# Substitutions in an antibody Fv against a VapC toxin

An arginine ended the target chain, its long, charged side chain lying against the antibody's light chain. The target was a VapC family toxin from a type II toxin-antitoxin system of Actinomycetota. Nothing here was measured experimentally; structures and binding effects alike were computational predictions.

Target sequence: MLVIDASATTALCLAEDGFDLVSDTLVAPMLLRSEVLSALQGMQWRREIDPRLADIGVDRLLAAPVRLVRRLEVWRRARDVAQSLGWAKTYDAEYVALAQLHAVPLLTIDDRMRRRVESLIQVRTPSDLPR

Starting Fv: VH: DVQLQESGPSLVKPSQTLSLTCSVTGDSITFGSRSWIRKFPGNRLEYMGYVLFGRWIIYNPSLKSRISITRDTSKNQYYLDLNSVTTEDTATYYCANRKLEYWGQGTLVTVSA VL: DIVLTQSPATLSVTPGNSVSLSCRASQSVDKRLHWYQQKSHESPRLLIKFADELQSGIPSRFSGSGSGTDFTLSINSVETEDFGMYFCQQSYGRILTFGGGTKLEIK

This is the structural model for those sequences.
Amino acid sequence: MLVIDASATTALCLAEDGFDLVSDTLVAPMLLRSEVLSALQGMQWRREIDPRLADIGVDRLLAAPVRLVRRLEVWRRARDVAQSLGWAKTYDAEYVALAQLHAVPLLTIDDRMRRRVESLIQVRTPSDLPR
Amino acid sequence: DVQLQESGPSLVKPSQTLSLTCSVTGDSITFGSRSWIRKFPGNRLEYMGYVLFGRWIIYNPSLKSRISITRDTSKNQYYLDLNSVTTEDTATYYCANRKLEYWGQGTLVTVSA
Amino acid sequence: DIVLTQSPATLSVTPGNSVSLSCRASQSVDKRLHWYQQKSHESPRLLIKFADELQSGIPSRFSGSGSGTDFTLSINSVETEDFGMYFCQQSYGRILTFGGGTKLEIK
């Protein structure tokens, strides 16, 4: 089981191989969908992807094999995490909180995210995945 | 039709960096996973790694400290850099998609003093 | 790494006869095993995907079977253009691996 963030999820939604690149059970906070949808819209706005690919990405997001977790404990812990790391915002801390609550690693391709949270949780990159 | 073409030097000296380019026509590299494979003398094939979106990167652990796969979507090209080569890196290098359905012609790179 | 062992290393056959090539994986790869042909001075060509699915444009005399760890490529009535190297490849693991190859040569 892995917690997956928006950076990794966006890449998988747009990849021709899709979620076949990851064999682990994937979990995320409820906000994942909003973050990935916003990332896809931003990429289209900046002309990094065309509208047809953005539509495919959205369809893949909605069908993605990611279990969205809605638990009040995630939000309580996310605030504690943000305070301990000196963060003004709690969005990224929800992923850390979920990883702590399930005692599982976070999968990310955002190097800044990795560096900021690796003291609190195990972080995996694509090169660390078993399959 | 999708076509892949490897380009780069055919001779590299030991300790140098081997640098190859894959030029792709008939498909955009932006969305696809893009791979490098090599074939040693004696017909042994080795998967070197792939890149997806420039940030989802997988390298063969045997090459991890020496290999870099990058891309330039504006040129529809992706690249292999292999640092600190030895004569054991002499091989024919292929670019391909991750599913290995489309292969380039291959380019022989000899590492020799 | 998932090791693929191909046998035999060399197979001599008279055109018109049928042959079978073996690939064994060090662990289960389910049906994520693929077969390639490589002739002299050519790039590898995909023949069979997912153990038994014939790739478009490949003659029906080629077929594949197996799952898990034991896989077979069969060539019914070998033709002269079939001589060359044959490789199996797995896509189950994070790093794709190839078998050592079987050379199919004229007897």

Numbering ran sequentially along each chain, without an antibody scheme. Below, binder residues carry the label heavy or light, and unlabelled residues belong to the target. Each mutant was made from the parent, the best design at that point.

## Heavy S33A

The predicted outcome of heavy S33A was a gain in binding. In CDR-H1, heavy Ser33 had grazed the target's Glu16 and Asp17, while alanine grazed only Asp17. Elsewhere, heavy Asp27 approached the like-charged Glu16, and light Tyr92 lost a backbone hydrogen bond to Arg131. These contacts did not explain the gain. The mutant became the parent.

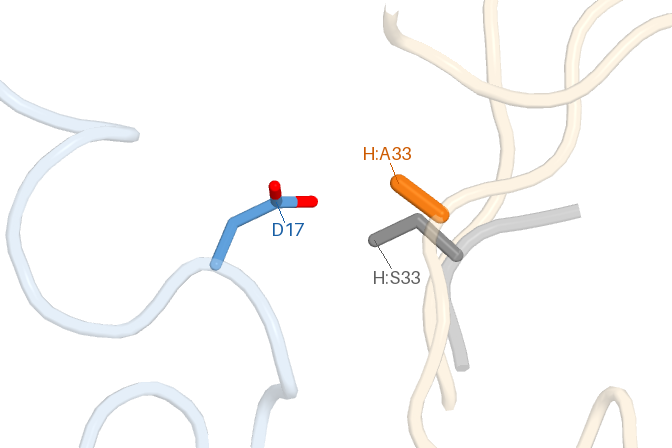
Heavy S33A beside Asp17, with the old side chain gray, the new one orange and the target blue. Each close-up shows one of several predicted models, with close polar atoms joined by dashes; the text follows the consensus of the predictions, so the two can differ.

## Heavy W56M

With heavy W56M introduced, predicted affinity fell sharply. Heavy Trp56 in CDR-H2 had nestled among Ala8, Leu12, Leu21, Val22, Ile109 and Pro126, whereas the mutant could not be placed reliably. A slender, flexible methionine probably could not cover this hydrophobic patch as the broad indole had. Tryptophan stayed.

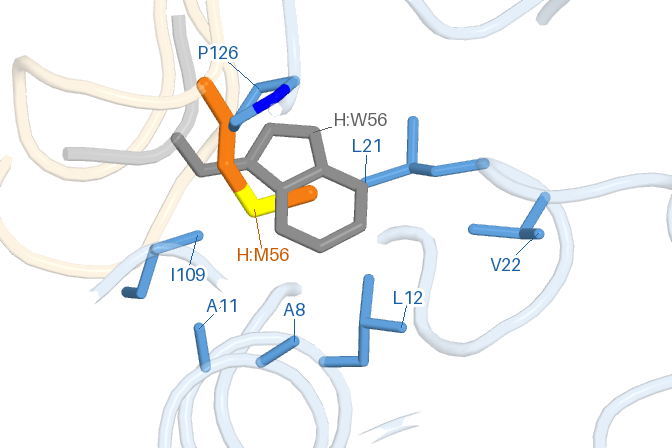
Heavy W56M among target Ala8, Ala11, Leu12, Leu21, Val22, Ile109 and Pro126.

## Heavy G32K and R55N

The computation for heavy G32K with R55N gave tighter binding. Heavy Gly32 had only brushed Glu16; lysine lay against it and formed a salt bridge. Heavy Arg55 had skimmed Ile109 and Asp111; asparagine rested on Ile109 and hydrogen-bonded to its backbone. Heavy Asp27 no longer sat close to Glu16, although heavy Phe53 lost contact with Leu14 and Ala15. Either new polar interaction could have helped, and both substitutions were carried forward.

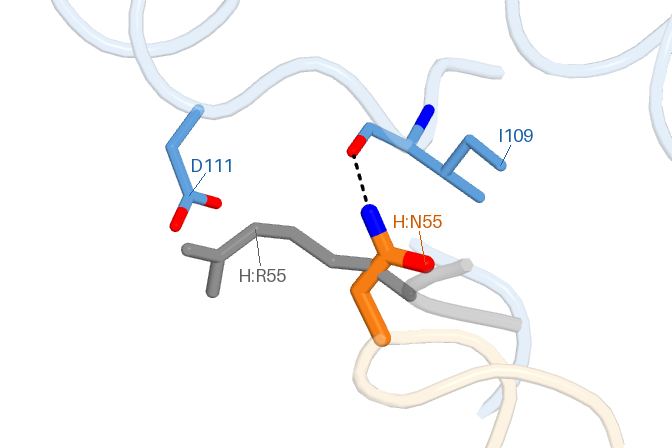
Heavy R55N with target Ile109 and Asp111.

## Heavy R98Y

The modelled outcome of heavy R98Y was no real change in binding. Like the CDR-H3 arginine, tyrosine leaned on Asp17 and Leu21, but the salt bridge to Asp17 disappeared, as did heavy Trp56's contact with Leu21. That bridge therefore seemed dispensable when a large side chain remained. The parent was retained.

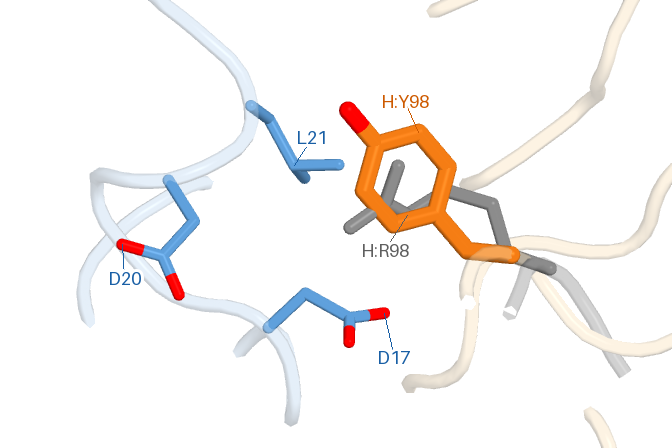
Heavy R98Y with target Asp17, Asp20 and Leu21.

## Heavy I57Q

With heavy I57Q in place, predicted affinity held steady. Isoleucine had marginal contact with Ser127, and glutamine had equally marginal contact with Pro126 and Ser127. Neither side chain appeared to contribute much directly, and the substitution was not kept.

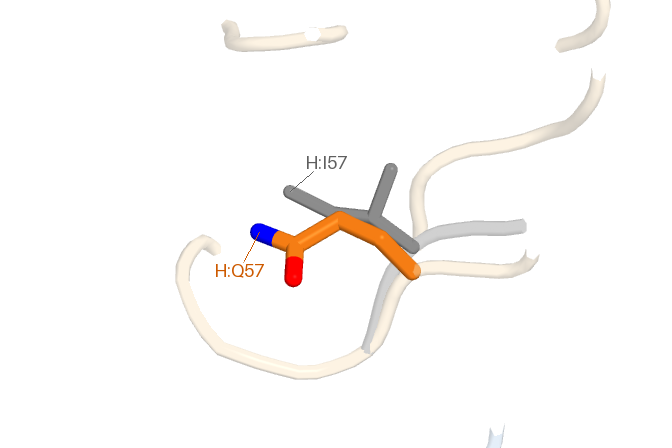
Heavy I57Q, with no target residue near enough to draw.

## Heavy K32N and I57P

Computed binding for heavy K32N with I57P was far weaker. The parent's lysine had bridged to Glu16 and its isoleucine had grazed Ser127; the mutant had no dependable pose. Asparagine removed a complementary charge, while proline restricted the CDR-H2 backbone. Either or both could have been responsible, and the pair was discarded.

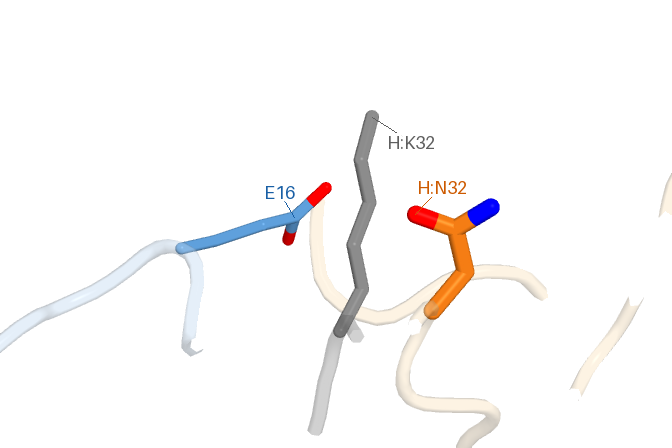
Heavy K32N beside target Glu16.

## Heavy L52F

The predicted result of heavy L52F was essentially unchanged binding. Leucine had rested on Ala15; the larger phenylalanine also reached Ala11 and Leu21, and heavy Phe53 picked up Met43. Broader hydrophobic contact thus brought no evident benefit here, and leucine stayed.

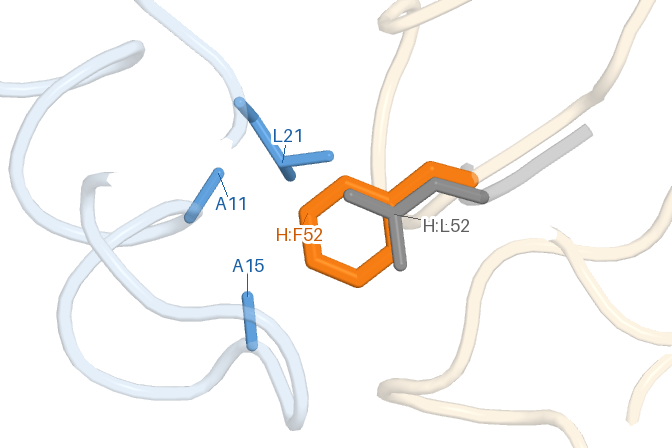
Heavy L52F with target Ala11, Ala15 and Leu21.

## Heavy A33N

With heavy A33N introduced, modelled affinity dropped steeply. Alanine had brushed Asp17, and asparagine brushed Leu21 as well, but neighbouring heavy Lys32 lost its salt bridge to Glu16. Since alanine had also outperformed serine, this position seemed to suit a small, nonpolar residue, with the larger amide perhaps disturbing the loop. Alanine remained.

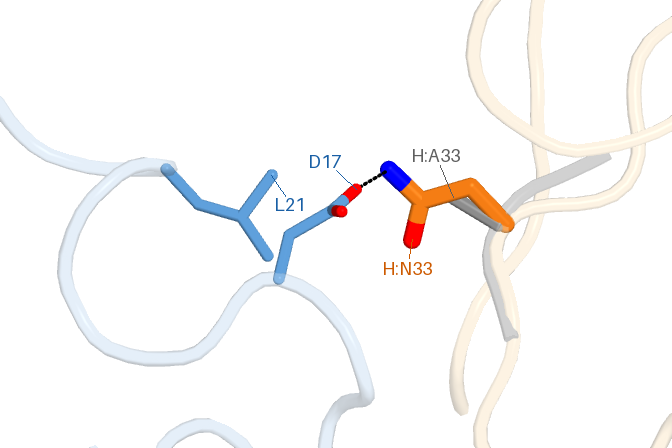
Heavy A33N with target Asp17 and Leu21.

## Heavy F31K

The calculation for heavy F31K gave weaker binding. The CDR-H1 phenylalanine had pressed against Leu14, Met43, Ile49 and Leu53, whereas lysine preserved only the backbone-to-backbone hydrogen bond with Glu16. Heavy Phe53 regained Leu14, but heavy Asn55 lost its hydrogen bond to Ile109 and heavy Trp56 its contact with Leu21. A charged side chain probably suited this oily patch poorly, and phenylalanine was kept.

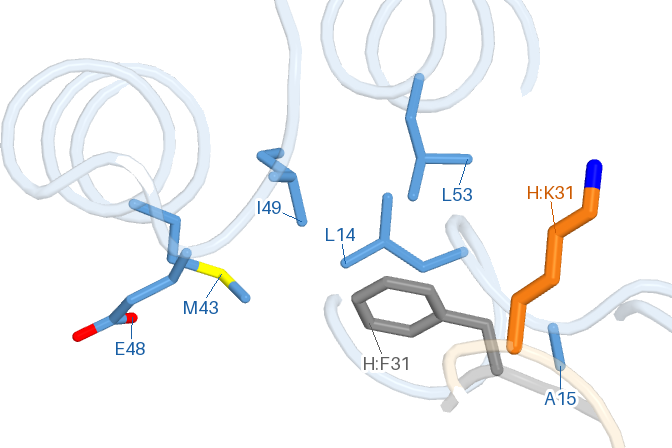
Heavy F31K among target Leu14, Ala15, Met43, Glu48, Ile49 and Leu53.

## Heavy I58V

The predicted outcome of heavy I58V was improved binding. Valine, one carbon smaller, maintained isoleucine's contact with Pro126, and adjacent heavy Tyr59 gained a backbone hydrogen bond to Ser127. Trimming the side chain may have let the backbone settle closer to the target. This mutant became the parent.

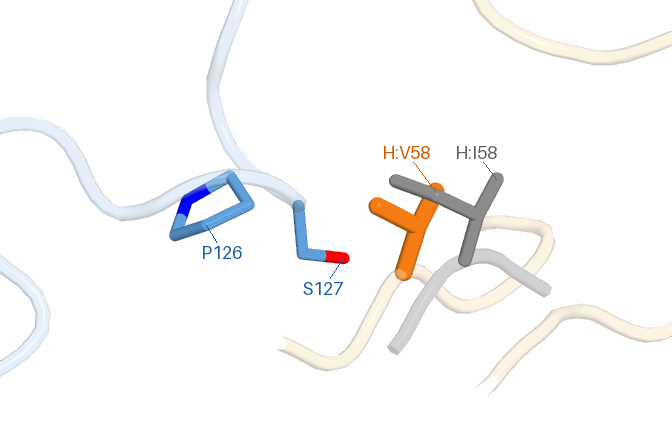
Heavy I58V with target Pro126 and Ser127.

## Light G93N and R94V

With light G93N and R94V introduced in CDR-L3, predicted affinity rose. Light Gly93 had made no steady contact, while asparagine brushed Pro130 and Arg131. Light Arg94 had hydrogen-bonded to the backbones of Ser127 and Leu129 and lain against Leu129 and Arg131. Valine kept that packing, extended it to Pro130, and exchanged those bonds for a backbone-to-backbone bond with Pro130. Light Tyr92 also gained a hydrogen bond to Arg131.

Removing a positive charge beside Arg131 may have helped, but neither substitution was tested alone. Both were carried forward.

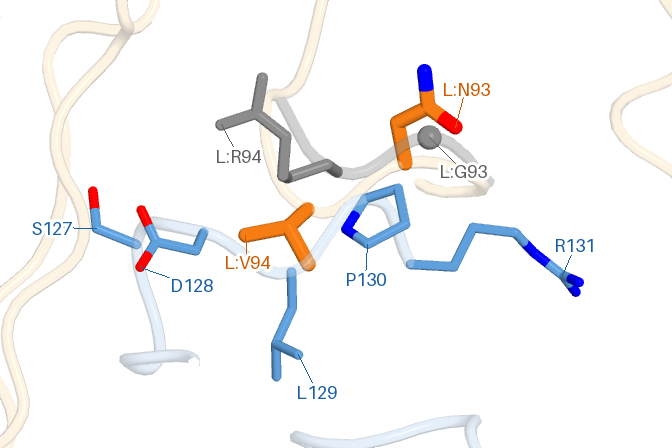
Light G93N and R94V along target Ser127, Asp128, Leu129, Pro130 and Arg131.

## Heavy Y50R and I57V

Much weaker binding was computed for heavy Y50R with I57V. Heavy Tyr50 had only skimmed Leu21, and heavy Ile57 had skimmed Pro126 and Ser127; the mutant's placement was too uncertain to assign contacts. Given the earlier tolerance of heavy I57Q, a new charge near Leu21 was the likelier cause, though the pair left this unresolved. Neither was kept.

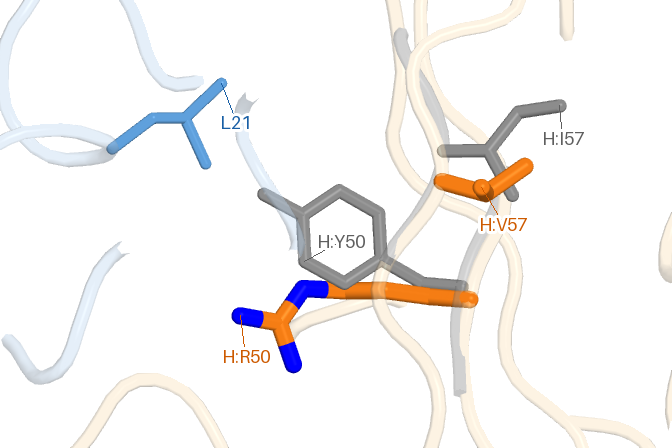
Heavy Y50R and I57V near target Leu21, with the mutant laid onto the parent's pose.

## Heavy I57P

The modelled outcome of heavy I57P alone was a loss of binding strength. Where isoleucine had grazed Pro126 and Ser127, proline made a backbone-to-backbone hydrogen bond with Ser127. Heavy Tyr50 gained packing and a hydrogen bond with Leu21, and heavy Val58 traded Ser127 for Pro130. However, heavy Asn55 no longer rested on Ile109, nor heavy Trp56 on Leu21. Proline's rigid ring may have reshaped the loop at a net cost. Isoleucine stayed.

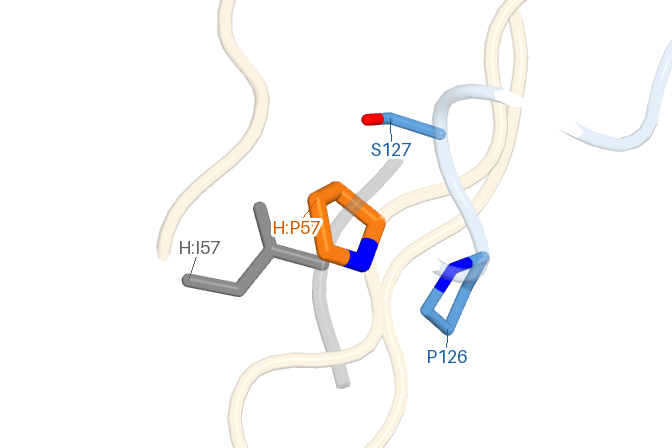
Heavy I57P with target Pro126 and Ser127.

## Light D52S and Y92K

With light D52S and Y92K introduced, predicted affinity fell. Light position 52, in CDR-L2, made no lasting contact in either form. Light Tyr92 had lain against Arg131 and hydrogen-bonded to it; lysine did neither. Light Asn93 moved against Arg131, but light Val94 lost its Leu129 contact and Pro130 hydrogen bond, and heavy Trp56 lost Ala11. Repulsion between lysine and Arg131 was a plausible cause, although not isolated. The parent was retained.

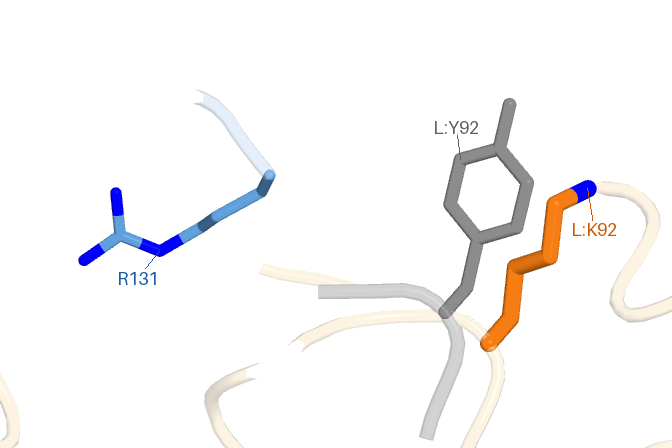
Light Y92K beside target Arg131.

## Heavy G54E

The computation for heavy G54E gave tighter binding. Neither glycine nor glutamate touched the target consistently, and light Tyr92 lost its hydrogen bond to Arg131, so the contacts left the improvement unexplained. The substitution was carried forward.

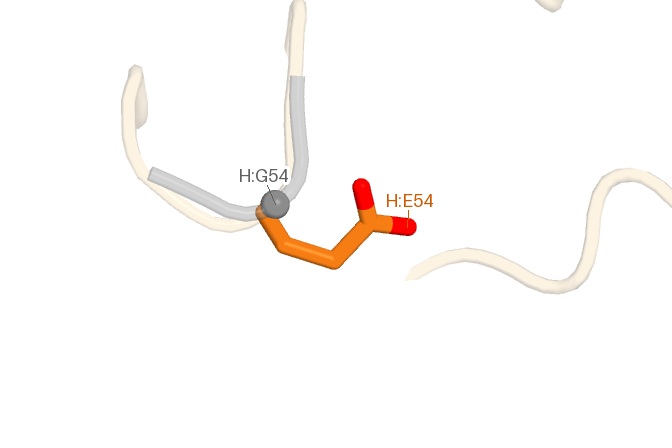
Heavy G54E, with no target residue within drawing distance.

## Heavy Y59W

The predicted outcome of heavy Y59W was no appreciable change in binding. Tryptophan preserved tyrosine's backbone hydrogen bond to Ser127 and added packing against that residue. A backbone interaction could plausibly be supplied by either aromatic residue, and tyrosine stayed.

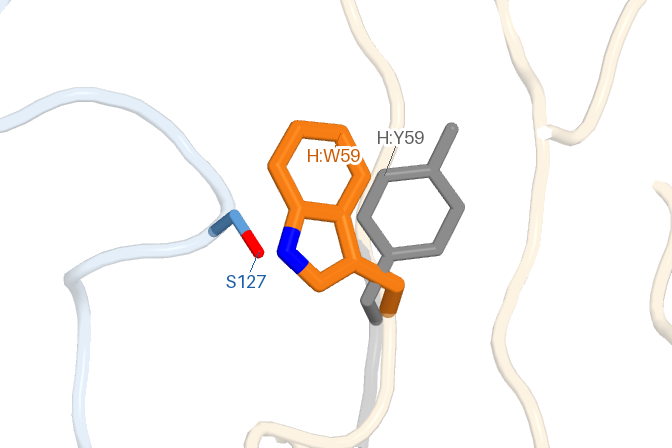
Heavy Y59W beside target Ser127.

## The final design and the target's preferences

The best design was the heavy G54E mutant, which also carried heavy G32K, S33A, R55N and I58V and light G93N and R94V. Its predicted binding was far better than that of the starting Fv, and its interface was modelled with confidence.

Final Fv: VH: DVQLQESGPSLVKPSQTLSLTCSVTGDSITFKARSWIRKFPGNRLEYMGYVLFENWIVYNPSLKSRISITRDTSKNQYYLDLNSVTTEDTATYYCANRKLEYWGQGTLVTVSA VL: DIVLTQSPATLSVTPGNSVSLSCRASQSVDKRLHWYQQKSHESPRLLIKFADELQSGIPSRFSGSGSGTDFTLSINSVETEDFGMYFCQQSYNVILTFGGGTKLEIK

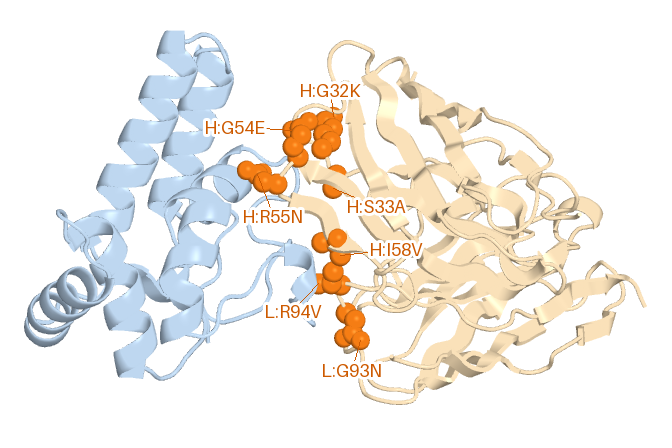
The final complex, with the target pale blue, the binder pale orange and side chains that differ from the start as orange spheres.

The predictions favored aromatic anchors on the target's hydrophobic patches: heavy Trp56 around Leu12, Leu21, Ile109 and Pro126, and heavy Phe31 against Leu14, Ile49 and Leu53. Heavy Leu52 and Phe53 covered Ala15 and Ala11. Positive side chains met the acidic residues, with heavy Lys32 at Glu16, framework heavy Lys64 at Asp128 and heavy Arg98 at Asp17, although tyrosine served about as well in that last position.

Compact nonpolar residues were favored at heavy 33 and 58, as was glutamate at heavy 54, for unclear reasons. Heavy Asn55 against Ile109 and light Val94 against Pro130 each arrived in a favorable pair, while light Tyr92 supplied a ring beside Arg131.

The predictions argued against replacing the aromatic anchors with flexible or charged side chains, enlarging heavy 33 to asparagine, or placing proline at heavy 57. Less certainly, because the evidence came from paired substitutions, they disfavored removing the charge at heavy 32 and adding positive charge at heavy 50 or light 92. Larger rings at heavy 52 and 59 added contact without improving predicted binding.